The target was an acyl carrier protein from Actinomycetes.

Target sequence: MNTPWDSRFEALVMRHVELGRDGGLRPDDDLLSHGLDSIAIVELVVSLEETYGIEIPDERLSQQSFTTPGVLWSVVSGLLRPETSREGVA

Starting nanobody (VHH), numbered sequentially along the chain: QVQLVESGGGLVQAGGSLRLSCAASGFVSSIRLMAWFRRAPGKEREFVAAILTRYGMTNYTDSVKGRFTISRDHAKNTVSLQMNSLRPEDTAVYYCAALAVLRVGGRKILIDYWGQGTRVTVSA

In silico complex, binder last:
Amino acid sequence: MNTPWDSRFEALVMRHVELGRDGGLRPDDDLLSHGLDSIAIVELVVSLEETYGIEIPDERLSQQSFTTPGVLWSVVSGLLRPETSREGVA
Amino acid sequence: QVQLVESGGGLVQAGGSLRLSCAASGFVSSIRLMAWFRRAPGKEREFVAAILTRYGMTNYTDSVKGRFTISRDHAKNTVSLQMNSLRPEDTAVYYCAALAVLRVGGRKILIDYWGQGTRVTVSA
Repeated sequence: MNTPWDSRFEALVMRHVELGRDGGLRPDDDLLSHGLDSIAIVELVVSLEETYGIEIPDERLSQQSFTTPGVLWSVVSGLLRPETSREGVA
Repeated sequence: QVQLVESGGGLVQAGGSLRLSCAASGFVSSIRLMAWFRRAPGKEREFVAAILTRYGMTNYTDSVKGRFTISRDHAKNTVSLQMNSLRPEDTAVYYCAALAVLRVGGRKILIDYWGQGTRVTVSA
């Protein structure tokens, strides 16, 4: 299964939703109708920030950013630091 | 280190309205979400409504959608629950809760805080 995210992202999202089917997380799954309520969003945000070393801006704490895994990943991936030079410098 | 104090409970006739309030104090800047839960006689505590403290996203349990509205007064660190079209099955002790983010040992953790509850009785 080719997805834009790694297994860490998928595991974190899947802890907070009940998709009612087998298979992995799809970019267009409807997260908000499958259990991603306000409480789950707080838990997921903390987990994502700790896992990826990011700070999600307050204005992203709305329904729009959490509608699907694809949109959520675009938010997360847009906040990742470039790692191209850091791992090459000891 | 967060304190929550509920008010506004009481006795009301079915079809009536009641407004609950919850005032937060202490380390309120750590709060990310405030919520209402309730415990009816002989039942487990159940979720009622929540609001993110930033940007106002809300969620409700199905049985209260369209009748209850959660809102926040940011300036006073107060969350309210407007309860309309009340039914006898809404009779319960209502608890305010807050979900806070604290940093311990360099890691973020979630801590929940609870008020002591306010009783709502809806008579037939």

All structures and binding effects here are computed rather than measured, so they could be mistaken.

## Design 1: R32->F

Putting R32->F into the starting nanobody greatly loosened its predicted grip on the target. In CDR1, R32 had rested against target V42, but with phenylalanine the complex could not be modelled reliably. An aromatic ring looks reasonable beside a valine, though it may fit poorly where arginine's slim, flexible chain could bend into place.

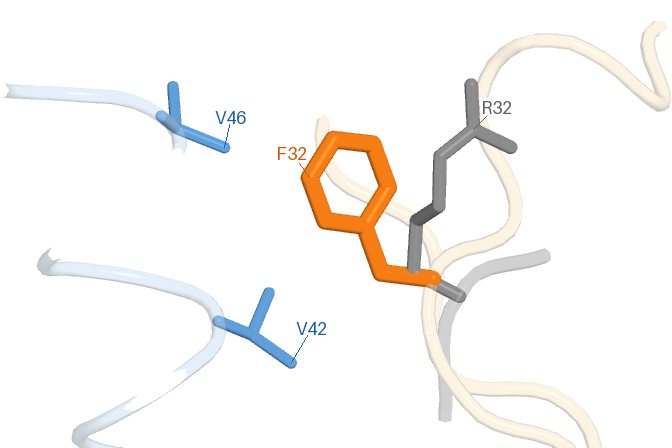
R32->F near target V42 and V46, with the old side chain in gray, the new one in orange and target residues in blue. Dashes in these pictures mark polar contacts in a single prediction; the text follows the consensus of the predictions, so the two can differ.

## Design 2: R103->L/R107->G

Predicted affinity with R103->L/R107->G declined from the starting design. These CDR3 arginines had only grazed target E55 and E50, respectively. L103 made no consistent contact, G107 stayed at the fringe of E50, and binder K108 lost its salt bridge to target E55. Removing two positive charges beside an acidic patch probably hurt, although the two mutations could not be judged separately.

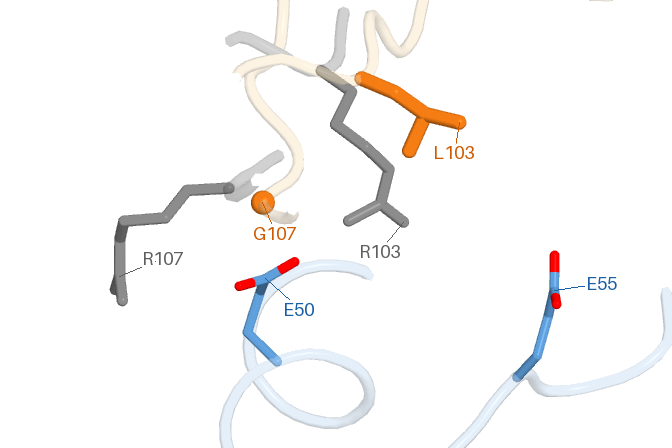
R103->L/R107->G with target E50 and E55.

## Design 3: N59->R

N59->R was predicted to be unfavorable for binding. In CDR2, N59 had packed against target D37 and hydrogen-bonded to both the backbone and side chain of S38. Arginine traded these for a hydrogen bond to the backbone of target L36, while framework F47 lost contact with target I39. A short, well-placed amide seemed more useful than a positive charge, even beside an aspartate.

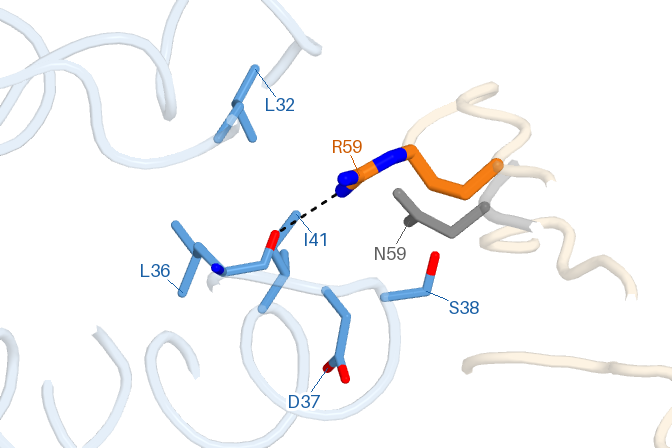
N59->R among target L32, L36, D37, S38 and I41.

## Design 4: R54->T

Introducing R54->T tightened the modelled grip. CDR2 residue R54 had packed against target D58 and formed a salt bridge with it, whereas threonine only brushed D58 and L61. However, the binder's neighboring Y55 gained packing against target S62, Q63 and F66. The shorter side chain may have let the loop settle onto that patch, outweighing the lost charge pair. This became the current lead.

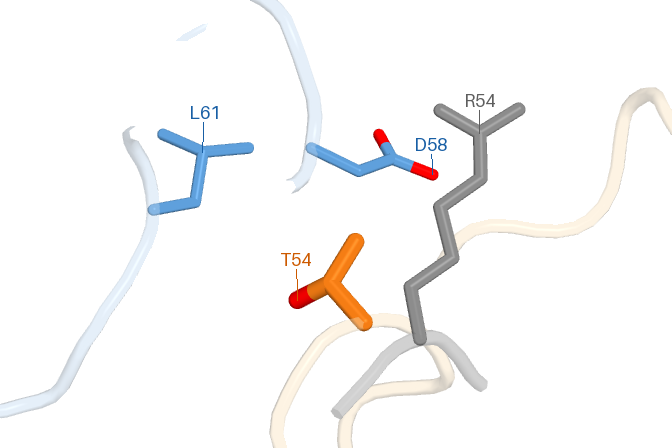
R54->T beside target D58 and L61.

## Design 5: Y55->R

With Y55->R, expected affinity fell below that of the current lead. The CDR2 tyrosine had covered target L61, S62, Q63 and F66. Arginine kept L61 and S62 and reached target E59, hydrogen-bonding to its backbone, but left Q63 and F66. Although binder M57 picked up Q63, the new contacts apparently did not replace nonpolar packing against the target's aromatic ring.

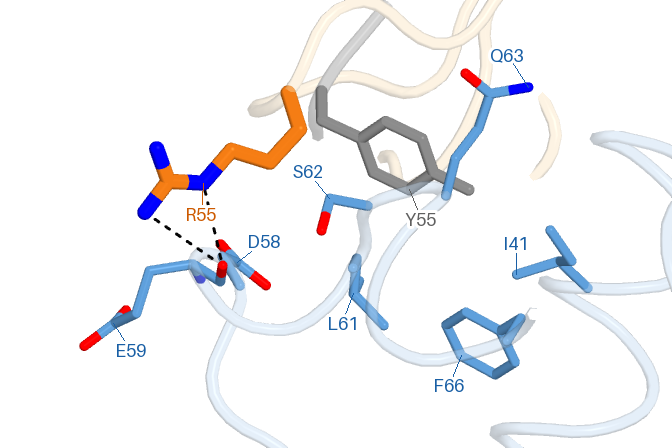
Y55->R with target residues including E59, L61, S62, Q63 and F66.

## Design 6: L52->N/Y55->I

L52->N/Y55->I was favorable for predicted binding. In CDR2, L52 had leaned on target S38 and I41, while asparagine only skimmed those residues and V42. I55 kept target L61, S62 and F66 and added I41, with binder M57 taking over Q63. Isoleucine plausibly suited this largely hydrophobic patch, but neither mutation was tested alone. Both joined T54 in the current lead.

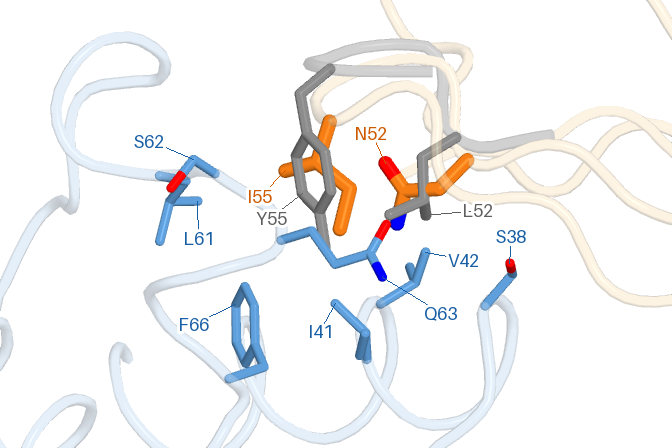
L52->N/Y55->I with target residues including S38, I41, L61 and F66.

## Design 7: M57->H/R107->Y

Grafting M57->H/R107->Y onto the current lead sharply weakened its predicted hold, leaving no dependable bound structure. CDR2 residue M57 had nestled against target L32, D37, I41 and Q63, with its backbone hydrogen-bonded to S38. In CDR3, R107 had scarcely reached target E50. A polar ring in methionine's snug site was a likely problem, though the lost charge could also have mattered.

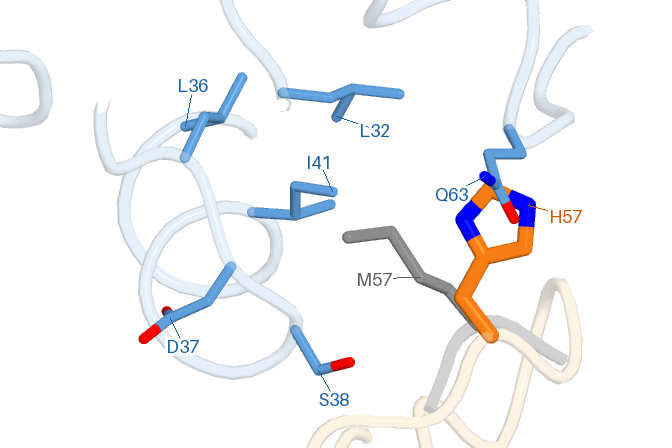
M57->H overlaid on the earlier design's pose, near target L32, D37, S38, I41 and Q63.

## Design 8: N59->H/R103->Q

Computed affinity for N59->H/R103->Q dropped far below the current lead, and the binder could not be placed with confidence. N59 had supplied hydrogen bonds to target S38, and in this lead R103 formed a salt bridge with target E55. Histidine may not reproduce asparagine's bonding geometry, and neutral glutamine cannot form a salt bridge, so either or both could have been responsible.

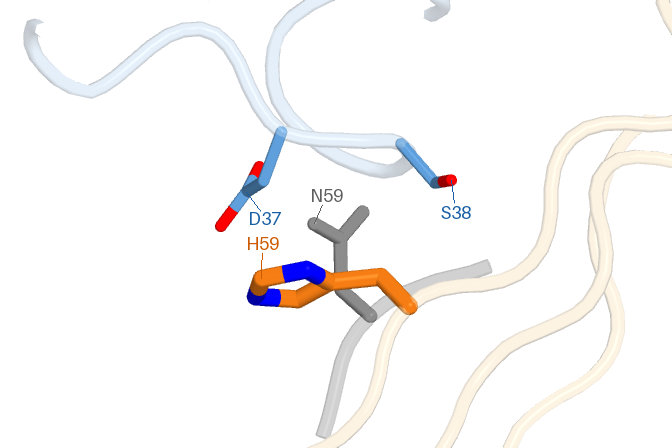
N59->H beside target D37 and S38.

## Design 9: R32->S/G106->K

R32->S/G106->K was predicted to be highly unfavorable for binding, and no trustworthy pose emerged. Serine was probably too short to replace R32's packing against target V42. In CDR3, G106 had lightly touched target E50, where lysine might offer a helpful charge, but replacing glycine also restricts the shapes a loop can adopt. The two effects could not be separated.

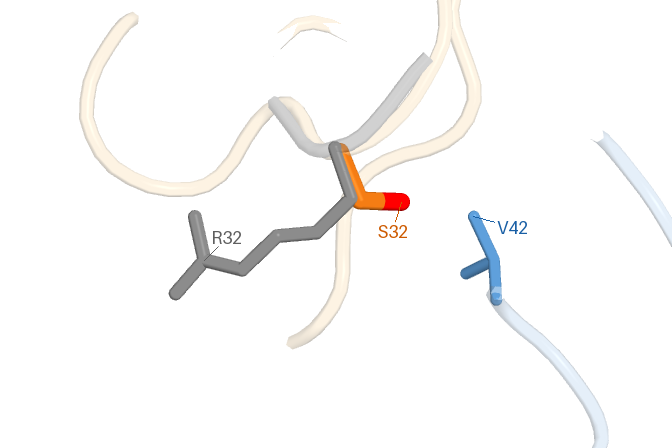
R32->S overlaid on the earlier design's pose, beside target V42.

## Design 10: L33->V/L102->R

Adding L33->V/L102->R improved the current lead's predicted grip, for reasons the contacts did not really explain. In CDR1, L33 had touched target S38, I39 and V42, while valine kept only I39. CDR3 position 102 made no persistent contact before or after. Binder I55 gained target Q63, and K108 lost a backbone hydrogen bond to target E50.

A smaller residue at 33 may have eased the fit, or R102 may have added long-range attraction to the acidic target. Both mutations were carried forward.

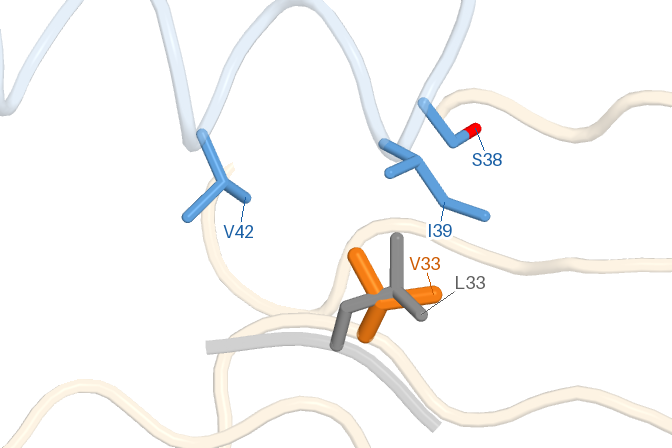
L33->V with target S38, I39 and V42.

## Design 11: I55->T/M57->F

The affinity prediction for I55->T/M57->F showed a steep decline from the current lead. Threonine retained target L61, S62 and F66 but lost I41 and Q63. F57 preserved methionine's contacts and added packing against target S38, as did binder V33. A smaller, more polar residue at 55 may have covered the hydrophobic patch poorly, or the rigid ring at 57 may have fitted awkwardly despite its contacts.

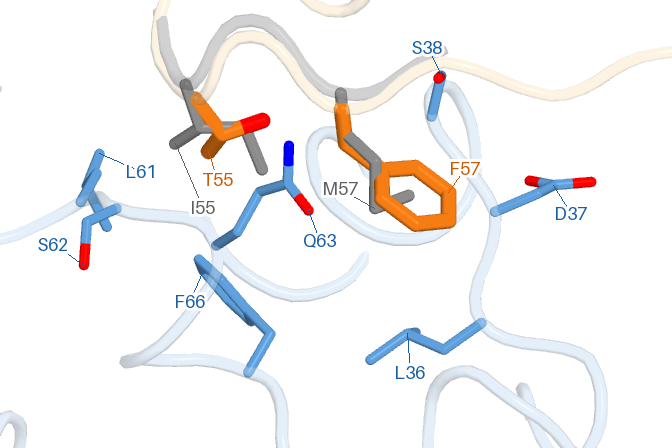
I55->T/M57->F with target residues including D37, S38, L61, Q63 and F66.

## Design 12: K108->E

K108->E was unfavorable for modelled binding. The CDR3 lysine had formed a salt bridge with E49 on a target helix, and glutamate put a negative charge near that same carboxylate. Since this was the only mutation, exchanging attraction for repulsion was the natural explanation.

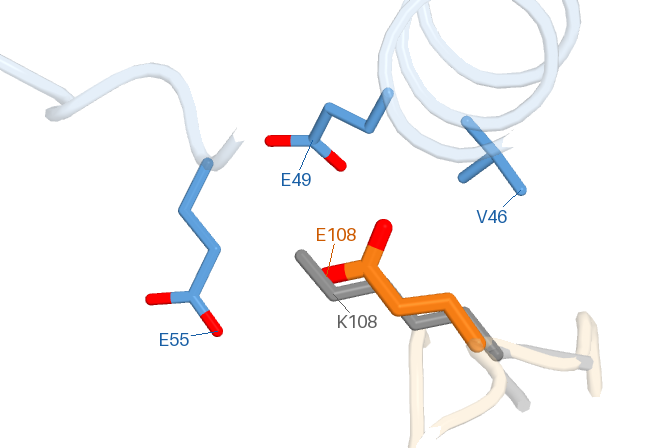
K108->E near target V46, E49 and E55.

## Design 13: V33->W/L99->I

Grafting V33->W/L99->I onto the current lead left its predicted grip about the same. Tryptophan kept target I39 and added packing and a hydrogen bond at S38, while CDR3 position 99 switched from target V42 to I39.

Elsewhere, binder R103 gained a salt bridge to target E50, L110 exchanged target E43 for V42 and V46, and M57 lost its backbone hydrogen bond to S38. Gains and losses seemingly cancelled, and the pair was not kept.

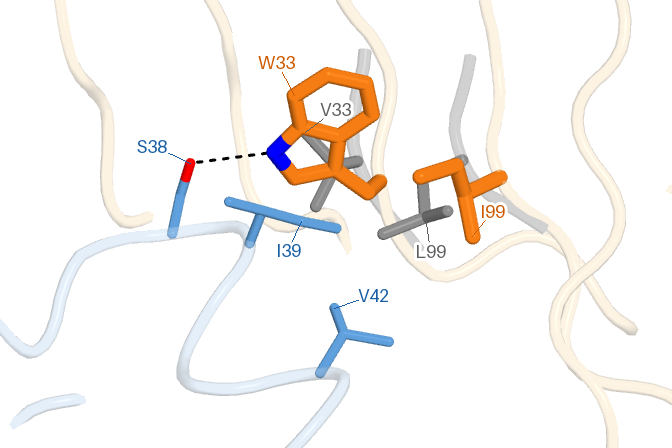
V33->W/L99->I with target S38, I39 and V42.

## Design 14: R32->F/I55->L

Expected affinity with R32->F/I55->L fell far short of the current lead. F32 still touched target V42, but L55 lost target L61 and Q63 while keeping I41, S62 and F66. Binder M57 also lost target L32. Leucine's different branching may have mattered, but R32->F had already fared very poorly alone, so the drop could not be pinned on leucine.

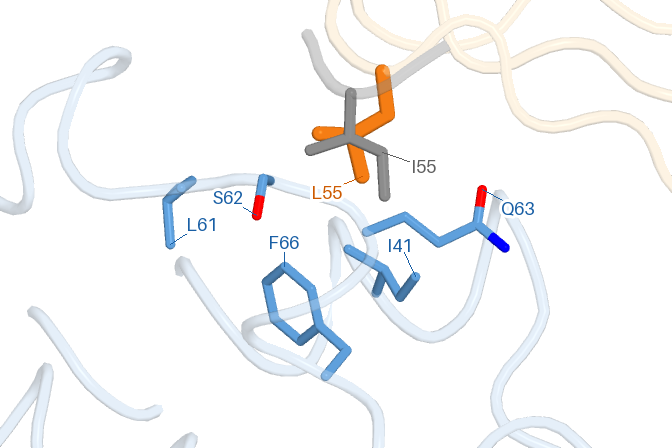
I55->L among target I41, L61, S62, Q63 and F66.

## Design 15: I55->Q/K108->H

I55->Q/K108->H was strongly unfavorable for predicted binding and gave no reliable complex. Glutamine brought a polar amide to the position that had faced target I41, L61 and F66. Histidine, mostly uncharged at neutral pH, was unlikely to preserve lysine's salt bridge to target E49. Two separate parts of the interface may therefore have suffered together.

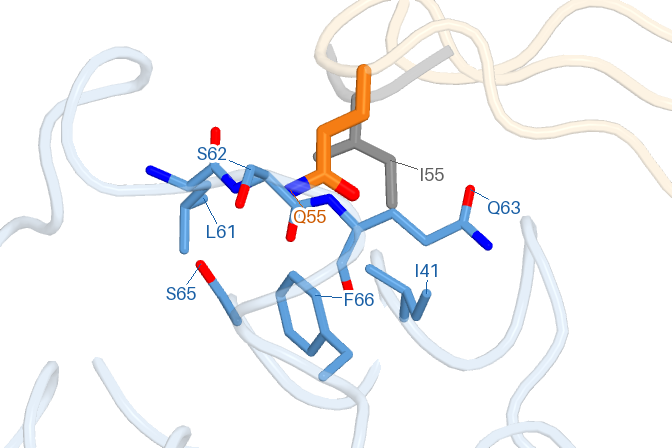
I55->Q overlaid on the earlier design's pose, near target I41, L61, S62, Q63, S65 and F66.

## Design 16: R32->F/M57->H

Putting R32->F/M57->H into the current lead greatly loosened its computed grip, and the bound arrangement was too uncertain to interpret. R32 had lain against target V42, and M57 against target L32, D37, I41 and Q63. Both mutations replaced flexible chains with rigid rings, and both had appeared in earlier large declines, although only R32->F had been tested alone.

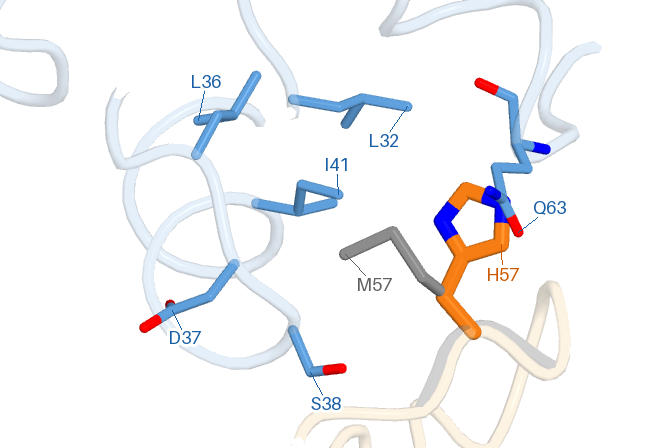
M57->H overlaid on the earlier design's pose, among target L32, L36, D37, S38, I41 and Q63.

## What the predictions favored

Design 10 was the best overall, carrying L33->V/L52->N/R54->T/Y55->I/L102->R. It was predicted to bind far better than the start, with a confidently modelled interface.

Final sequence: QVQLVESGGGLVQAGGSLRLSCAASGFVSSIRVMAWFRRAPGKEREFVAAINTTIGMTNYTDSVKGRFTISRDHAKNTVSLQMNSLRPEDTAVYYCAALAVRRVGGRKILIDYWGQGTRVTVSA

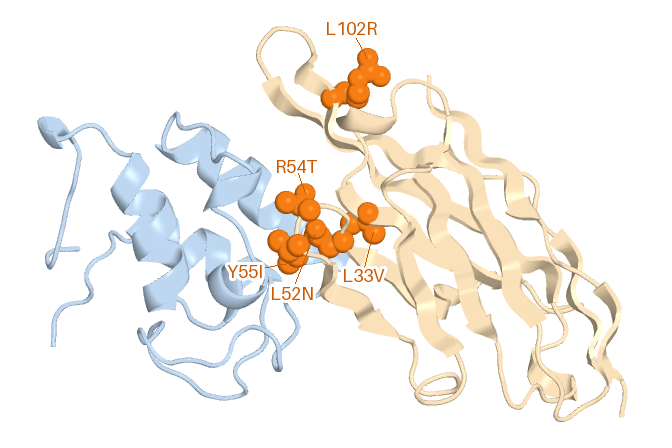
The final complex, with the target in pale blue, the binder in pale orange and side chains that differ from the start as orange spheres.

In CDR2, the predictions favored nonpolar packing alongside short hydrogen-bonding residues. Binder I55 and M57 covered the target surface around L32, I41, L61 and F66, while N59 and, in the final model, N52 hydrogen-bonded to target S38. At binder position 54, small threonine was preferred to arginine despite the lost salt bridge.

In CDR1, they favored keeping R32 against target V42. Binder position 33, facing target I39, appeared more tolerant, accepting valine or tryptophan alongside other mutations. In CDR3, L99, V101 and L110 lay against target V42, V46 and E43, respectively, while positively charged R103, R107 and K108 paired with target E55, E50 and E49.

The predictions argued against phenylalanine at binder position 32, arginine at 55 or 59, and a negative charge at 108. Less certainly, because the evidence came from paired mutations, they also disfavored serine at 32, neutral polar residues at 55, rings at 57 or 59, and stripping positive charge from CDR3.